Designing a nanobody against a bacterial flavodoxin-like domain

The starting design is a 125-residue nanobody whose CDR loops rest against strands, loops and a neighboring helix of its target, a bacterial flavodoxin-like domain-containing protein. All structures and effects here come from comparing computed models, not from measurement.

Target sequence: MKVLIIYHSEHHGNTEKIAKVISSALDAELIKSQNIDIDNVDQYDLIGFGSGIYHGSFHQDVHSFIDTLPEQVGKKSFVFSTTGSKAYSARAHETFKSKLKEKGFEVIGEFSCLGFDTALSSEGINKGRPNAEDLKAAKEFAKGLKYL

Starting binder: EVQLVESGGGLVQPGGSLRLSCAASGFTISDYFMSWVRQAPGKGLEWIGRISKGGNLYYNPSLKSLVTISRDNSKNTLYLQMNSLRAEDTATYYCAKSDYGLLSLPPQRSDFDYWGQGTTVTVSS

Predicted complex (target, then binder):
């Protein structure tokens, strides 16, 4: 099973930490959203999309990549995020999953966890997140995807 | 001590074939992503392809028809078979080790934990 993970990660590297754990569990290729130079995903059986949550949404780079793709009838996908608050991730996930389904993807799973967030103060919230327990949860999530 | 030693380079005529080897020591190659990368004289790095921990093969689409990557876990050795060689395939060829299959385009040396010293292939009529 060939797997690609496309992700956007902010200053603290929260989403990148999760993407790397999922990649190890799935034996996947990783591409940062800033470095996307592919217009064809036909070789991949499963595509993961990861982002931090910005104003209740996944980052524009990940949205824009979906917009550039041709119709993806029945291509399997999953989504993941890191967030300062899980309330914001739920809305962002629903919006992004709907976009994937409109492009023809099948969404087979989703994952989210807290991440260290300094948007409101330099001391921030969720210091130390993602932590070892978060990484273990991401690993178990990814393992579940292998047995569709 | 981690070592990667490439071999099999040399002078070859256009249309010819070569098989490059990368002997690894100090680690087990099937525990990591193993890649082939090349650098033509005066050019940047070009990613050729990689074999994942589980044995999945990923290739640069522009080179896929010309190259085959394989590994022999019993010899702890990575291979690159090249066919129908052209003058533009003249380069130093490196093998590289990484924990993840992170794909930068173009590749950066910092994408990999360890690099071999390279073996030079010259395609000349």
């Amino acid at each position: 099973m060939k797997v690609l993970i496309i992700y956007h990660s902010e200053h603290h590297g929260n989403t990148e930490k999760i993407a790397k754990v999922i990649s190890s569990a799935l034996d996947a290729e990783l591409i940062k959203s800033q470095n996307i130079d592919i217009d064809n995903v036909d070789q991949y059986d499963l595509i993961g999309f990861g982002s931090g949550i910005y104003h209740g949404s996944f980052h524009q780079d990940v949205h824009s990549f979906i917009d550039t793709l041709p119709e993806q009838v029945g291509k399997k996908s999953f989504v993941f995020s890191t967030t300062g608050s899980k309330a914001y991730s739920a809305r962002a996930h629903e919006t992004f999953k709907s976009k994937l389904k409109e492009k023809g993807f099948e969404v087979i799973g989703e994952f989210s966890c807290l991440g260290f967030d300094t948007a409101l103060s330099s001391e921030g919230i969720n210091k130390g997140r993602p932590n070892a327990e978060d990484l273990k949860a991401a690993k178990e999530f990814a393992k579940g995807l292998k047995y569709l | 001590e981690v070592q990667l030693v490439e071999s099999g380079g040399g002078l070859v005529q256009p249309g010819g074939s070569l098989r490059l080897s990368c002997a690894a020591s100090g680690f087990t190659i099937s525990d990591y992503f193993m890649s082939w990368v090349r650098q033509a004289p005066g050019k940047g790095l070009e990613w050729i392809g990689r074999i994942s921990k589980g044995g999945n093969l990923y290739y640069n689409p522009s080179l896929k028809s010309l190259v085959t990557i394989s590994r022999d876990n019993s010899k702890n050795t990575l291979y690159l078979q090249m066919n129908s060689l052209r003058a533009e395939d003249t380069a130093t060829y490196y093998c590289a080790k990484s924990d993840y299959g992170l794909l930068s385009l173009p590749p950066q040396r910092s994408d990999f934990d360890y690099w071999g010293q390279g073996t030079t292939v010259t395609v000349s009529s």

Numbering is sequential along each chain, with no antibody scheme. In CDR1, Phe33 lies against target Asp27, which also takes hydrogen bonds from CDR2 through Ser52 and the backbones of Lys53 and Gly54. Elsewhere in CDR2, Arg50 forms a salt bridge with target Glu29, Asn56 and Leu57 hydrogen-bond to target Met1 and Lys2 respectively, and Tyr58 covers target Lys2, Glu29 and Tyr44. CDR3 gathers around target Leu30: Tyr100 and Leu102 touch it, while Gly101 and Leu103 bond to it backbone to backbone.

1. With leucine in place of the binder's Phe33, the prediction is for weaker binding than in the starting design, our first template. The phenyl ring rests on target Asp27, whereas the variant cannot be placed reliably. A flat ring may cover this loop better than a small branched side chain.

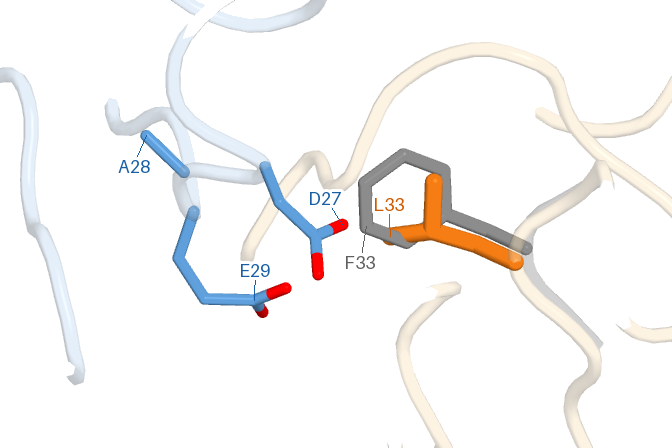
Leucine in place of Phe33, with the old side chain gray, the new one orange, and target Asp27, Ala28 and Glu29 blue. Here and below, any dashes link polar atoms that lie close in one sampled model; some don't hold up in repeat predictions, and the text doesn't count them.

2. If the binder acquires aspartate in place of both Tyr100 and Leu102, the complex is expected to be far less stable. Both original residues contact target Leu30, and the tyrosine also meets target Lys20. No dependable pose emerges. Burying charges against a leucine is probably costly, though neither edit can be blamed separately.

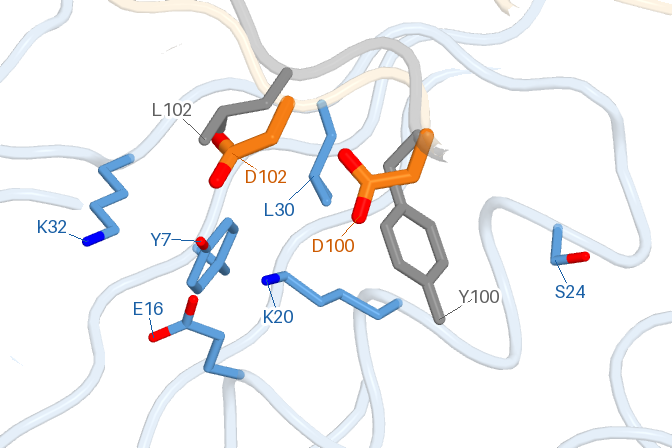
Aspartates in place of Tyr100 and Leu102, with target Tyr7, Lys20, Leu30 and Lys32.

3. Introduced into the binder, isoleucine in place of Leu102 lowers the predicted affinity. Leucine sits against target Leu30, which isoleucine only grazes. Since the two are equally large and both hydrophobic, the position of the branch seems to matter.

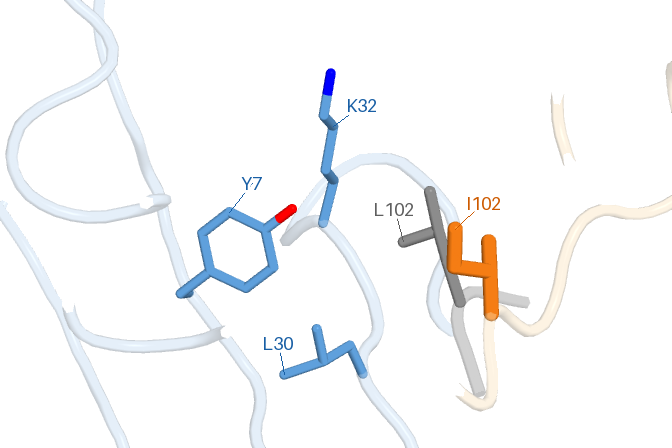
Isoleucine in place of Leu102, with target Tyr7, Leu30 and Lys32.

4. Following two binder edits, proline in place of Leu102 and phenylalanine in place of Leu105, the target is predicted to be bound far worse than by the template. Leu102 contacts target Leu30 and Leu105 just brushes target Asp37, but the variant's placement is uncertain. Proline could distort the backbone pairing on either side of it, although the phenylalanine may also contribute.

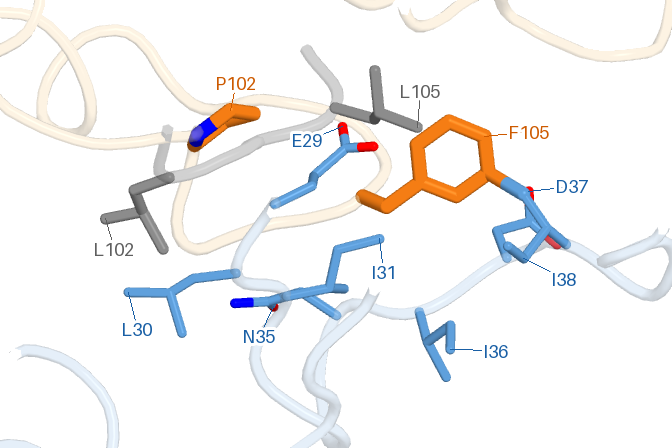
Proline in place of Leu102 and phenylalanine in place of Leu105, with target Leu30, Ile31, Asn35 and Asp37.

5. For the binder carrying arginine in place of Tyr58, the modelled association is disfavored relative to the template. Tyrosine spans target Lys2, Glu29 and Tyr44, while the variant has no trustworthy pose. A flexible, charged chain may be a poor substitute for that broad ring.

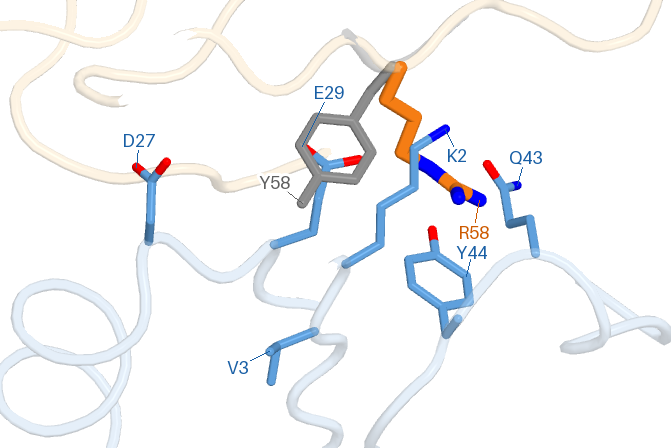
Arginine in place of Tyr58, laid onto the template's pose, with target Lys2, Glu29 and Tyr44.

6. Once it has tryptophan in place of Phe33 and glutamine in place of Leu103, the binder is predicted to hold the target more tightly. The larger ring reaches beyond target Asp27 to Ala28 and Glu29. Glutamine keeps leucine's backbone bond to target Leu30 and contact with Ile31, and adds hydrogen bonds to target Glu29 and Tyr44, which a hydrocarbon side chain cannot make. Binder Leu102 and Leu105 also settle against target Lys32 and Asp37, respectively. Either edit could explain the gain, and both enter the template.

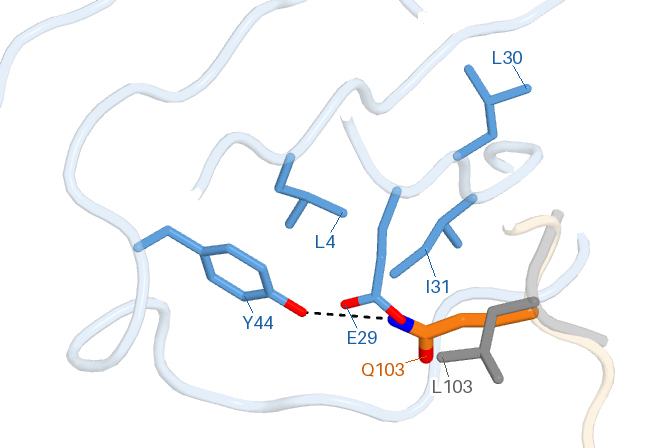
Glutamine in place of Leu103, with target Glu29, Leu30, Ile31 and Tyr44.

7. Valine in place of the binder's Ser52 would, on this prediction, make binding much weaker. Serine hydrogen-bonds to target Asp27, and with valine no reliable arrangement is found. The likely problem is a bulkier, nonpolar group where a hydroxyl meets the carboxylate.

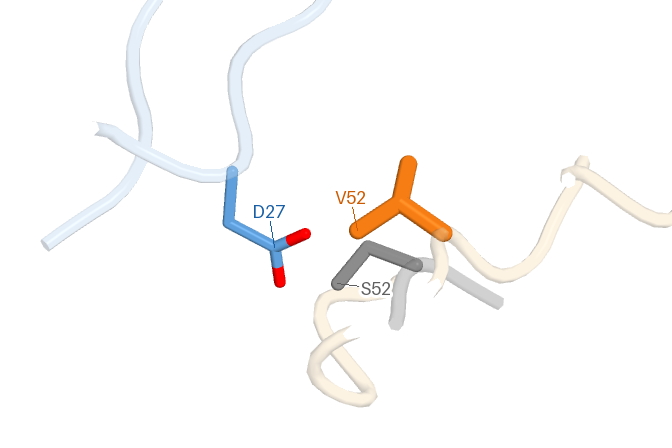
Valine in place of Ser52, with target Asp27.

8. Assuming the present template acquires arginine in place of Tyr58, the computed complex is far less stable. Arginine makes salt bridges with target Glu29 and Asp37, but gives up tyrosine's contacts with target Lys2 and Tyr44 and its hydrogen bond to the Asp27 backbone. Binder Tyr100 also leaves target Leu30. The new charge pairs apparently do not repay these losses.

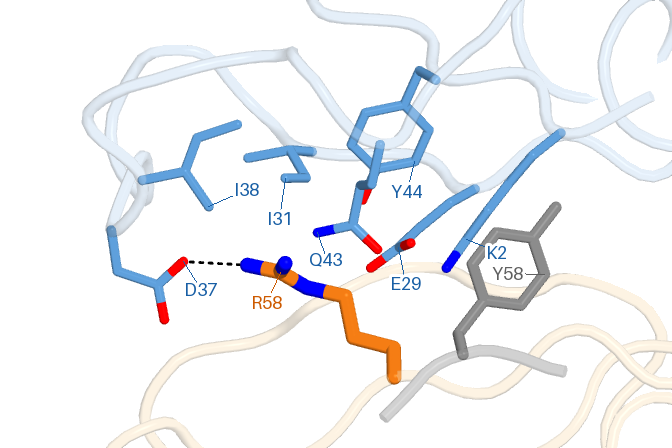
Arginine in place of Tyr58, with target Lys2, Glu29, Asp37 and Tyr44.

9. Placed in the binder, histidine in place of Leu105 improves the predicted affinity, and this variant becomes the template. Both side chains lie against target Asp37, so the contacts do not explain the gain. A polar ring may simply suit an acidic neighbor better.

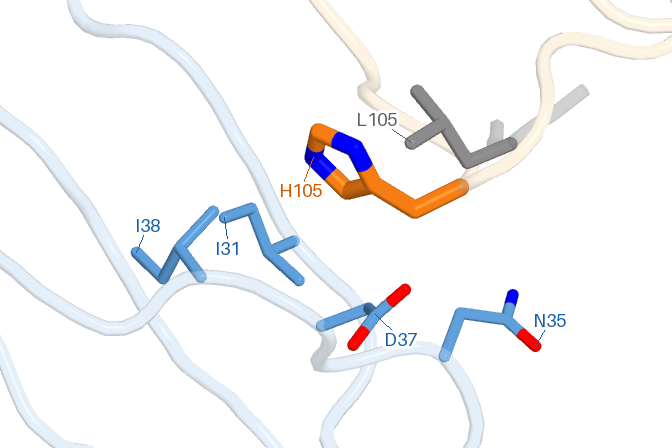
Histidine in place of Leu105, with target Ile31, Asn35, Asp37 and Ile38.

10. After the binder receives lysine in place of Arg50 and glutamine in place of Ser52, the target is expected to be held far less well than by the template. The salt bridge to target Glu29 and hydrogen bonding to target Asp27 both survive, and Asp27 even gains contacts. However, binder Tyr58 loses its hold on target Tyr44 and the Asp27 backbone, and binder Gln103 no longer packs against target Glu29. The pair may unsettle its neighbors, with each edit's share unknown.

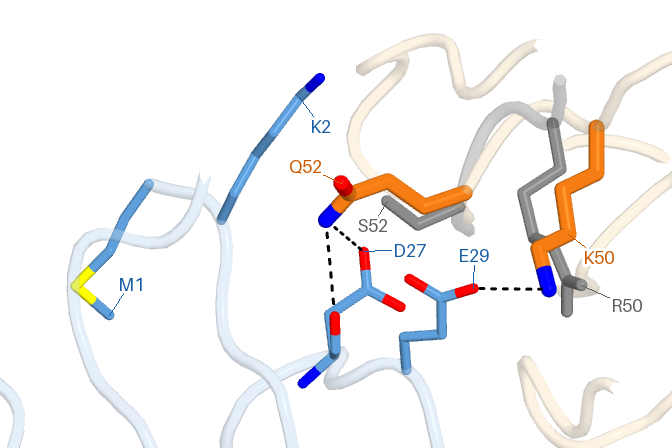
Lysine in place of Arg50 and glutamine in place of Ser52, with target Met1, Lys2, Asp27 and Glu29.

11. For the binder with aspartate in place of Gly101, the predicted association is strongly disfavored relative to the template. Glycine pairs with the backbone of target Leu30, while the variant's pose is too uncertain to read. A side chain may crowd this close approach, and an acidic one could repel target Glu29.

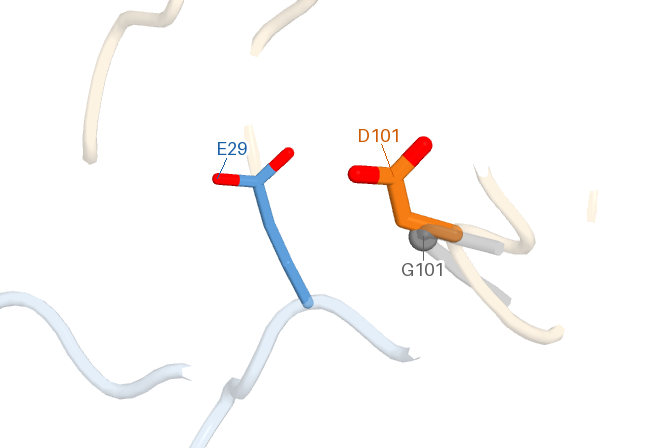
Aspartate in place of Gly101, with target Glu29.

12. Once arginine stands in place of Tyr58 in the His105 template, the modelled binder grips the target much more loosely. Salt bridges to target Glu29 and Asp37 again replace the ring's broader contacts. The pose also shifts, and binder Asn56 and Leu57 lose their hydrogen bonds to target Met1 and Lys2. The tyrosine may therefore help seat CDR2.

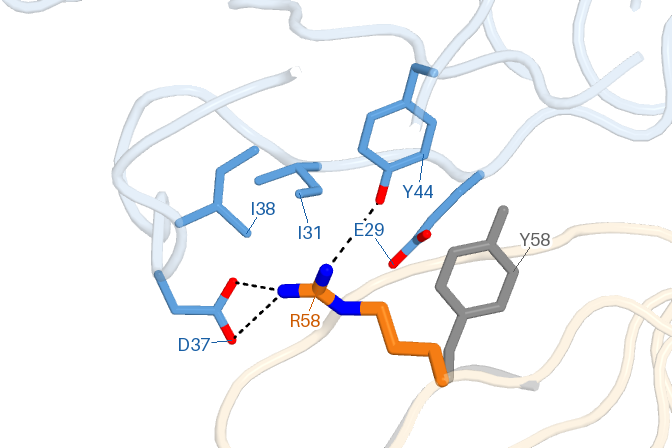
Arginine in place of Tyr58, with the template laid onto the new pose, beside target Glu29, Asp37 and Tyr44.

13. On this prediction, phenylalanine in place of the binder's Trp33 would make binding stronger. The restored ring keeps target Asp27 and Ala28 but releases Glu29. Some contacts elsewhere go too, while binder Lys53 gains hydrogen bonds and packing with target Ser24. Perhaps the smaller ring lets CDR2 reach the helix. The edit joins the template, and suggests that glutamine supplies the benefit in variant 6.

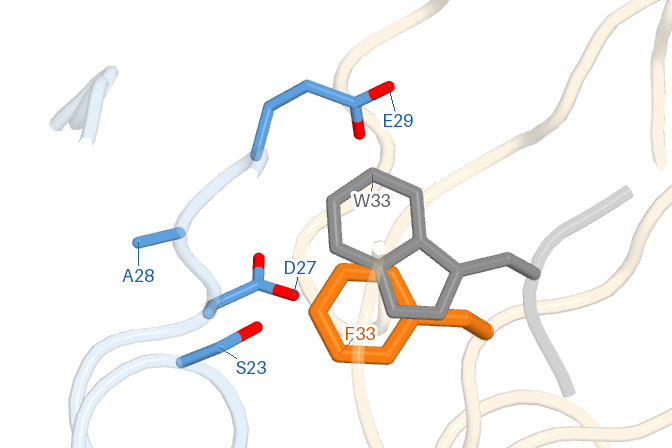
Phenylalanine in place of Trp33, with target Ser23, Asp27, Ala28 and Glu29.

14. If the binder takes histidine in place of Lys53, the complex is predicted to be less stable. Histidine keeps the bond to the backbone of target Ser24 and adds one to target Asp27, but loses lysine's packing and side-chain hydrogen bond with that serine. Binder Asp99 loses a bond to it as well. Lysine's reach seems better suited to this helix.

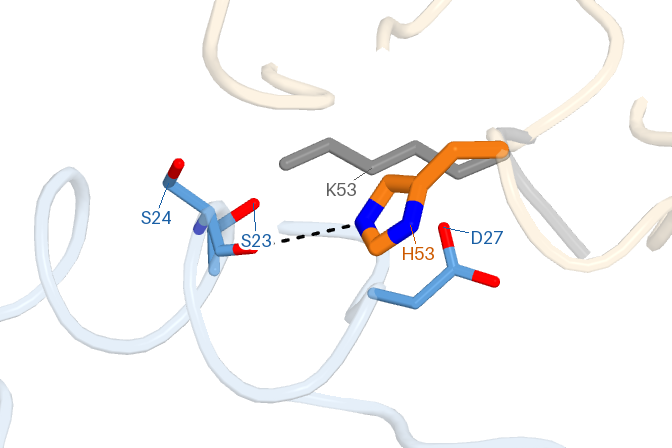
Histidine in place of Lys53, with target Ser23, Ser24 and Asp27.

15. Introduced into the binder, glutamate in place of Tyr58 compromises the computed affinity. It forms a salt bridge with target Lys2 and a hydrogen bond with target Tyr44, but brings its negative charge close to target Glu29. Binder Asp111 also loses its salt bridge to target Lys20. This patch of mixed charge appears to prefer a neutral ring to either charged replacement.

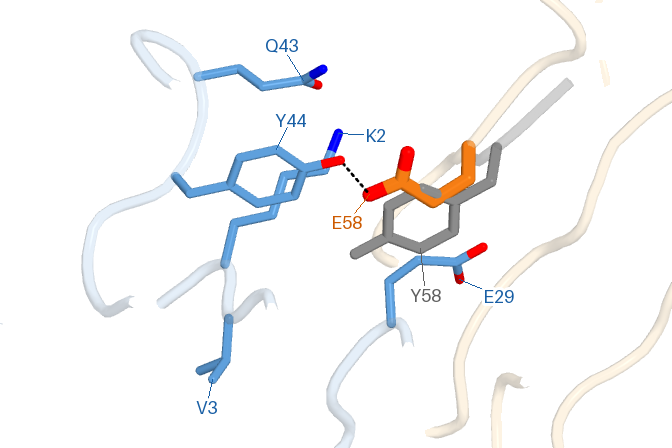
Glutamate in place of Tyr58, with target Lys2, Glu29 and Tyr44.

The best design overall is variant 13, which has a confidently modelled interface and is predicted to bind far better than the starting design. It differs from the start only by glutamine in place of Leu103 and histidine in place of Leu105.

Final binder: EVQLVESGGGLVQPGGSLRLSCAASGFTISDYFMSWVRQAPGKGLEWIGRISKGGNLYYNPSLKSLVTISRDNSKNTLYLQMNSLRAEDTATYYCAKSDYGLQSHPPQRSDFDYWGQGTTVTVSS

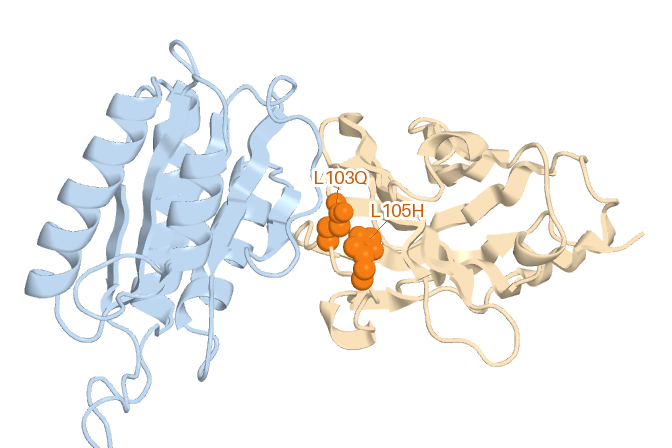
The whole final complex, with the target pale blue, the binder pale orange, and binder Gln103 and His105 as orange spheres.

The predictions favor a binder built around target Asp27, Glu29 and Leu30. At target Asp27, they favor a phenyl ring at binder position 33 and a small hydrogen-bond donor at 52, with a long lysine at 53 reaching target Ser24. Around target Glu29, the preferred binder offers Arg50 for a salt bridge, aromatic Tyr58 for packing and Gln103 for hydrogen bonding. Target Leu30 is best met by backbone bonds from binder Gly101 and Gln103, with hydrophobic cover from Tyr100 and Leu102, and histidine is preferred to leucine at binder position 105. The models argue against charge at binder positions 58 and 101, aspartates at 100 and 102 together, and beta-branched side chains at 52 or 102. They also warn against trading a well-seated ring for new salt bridges.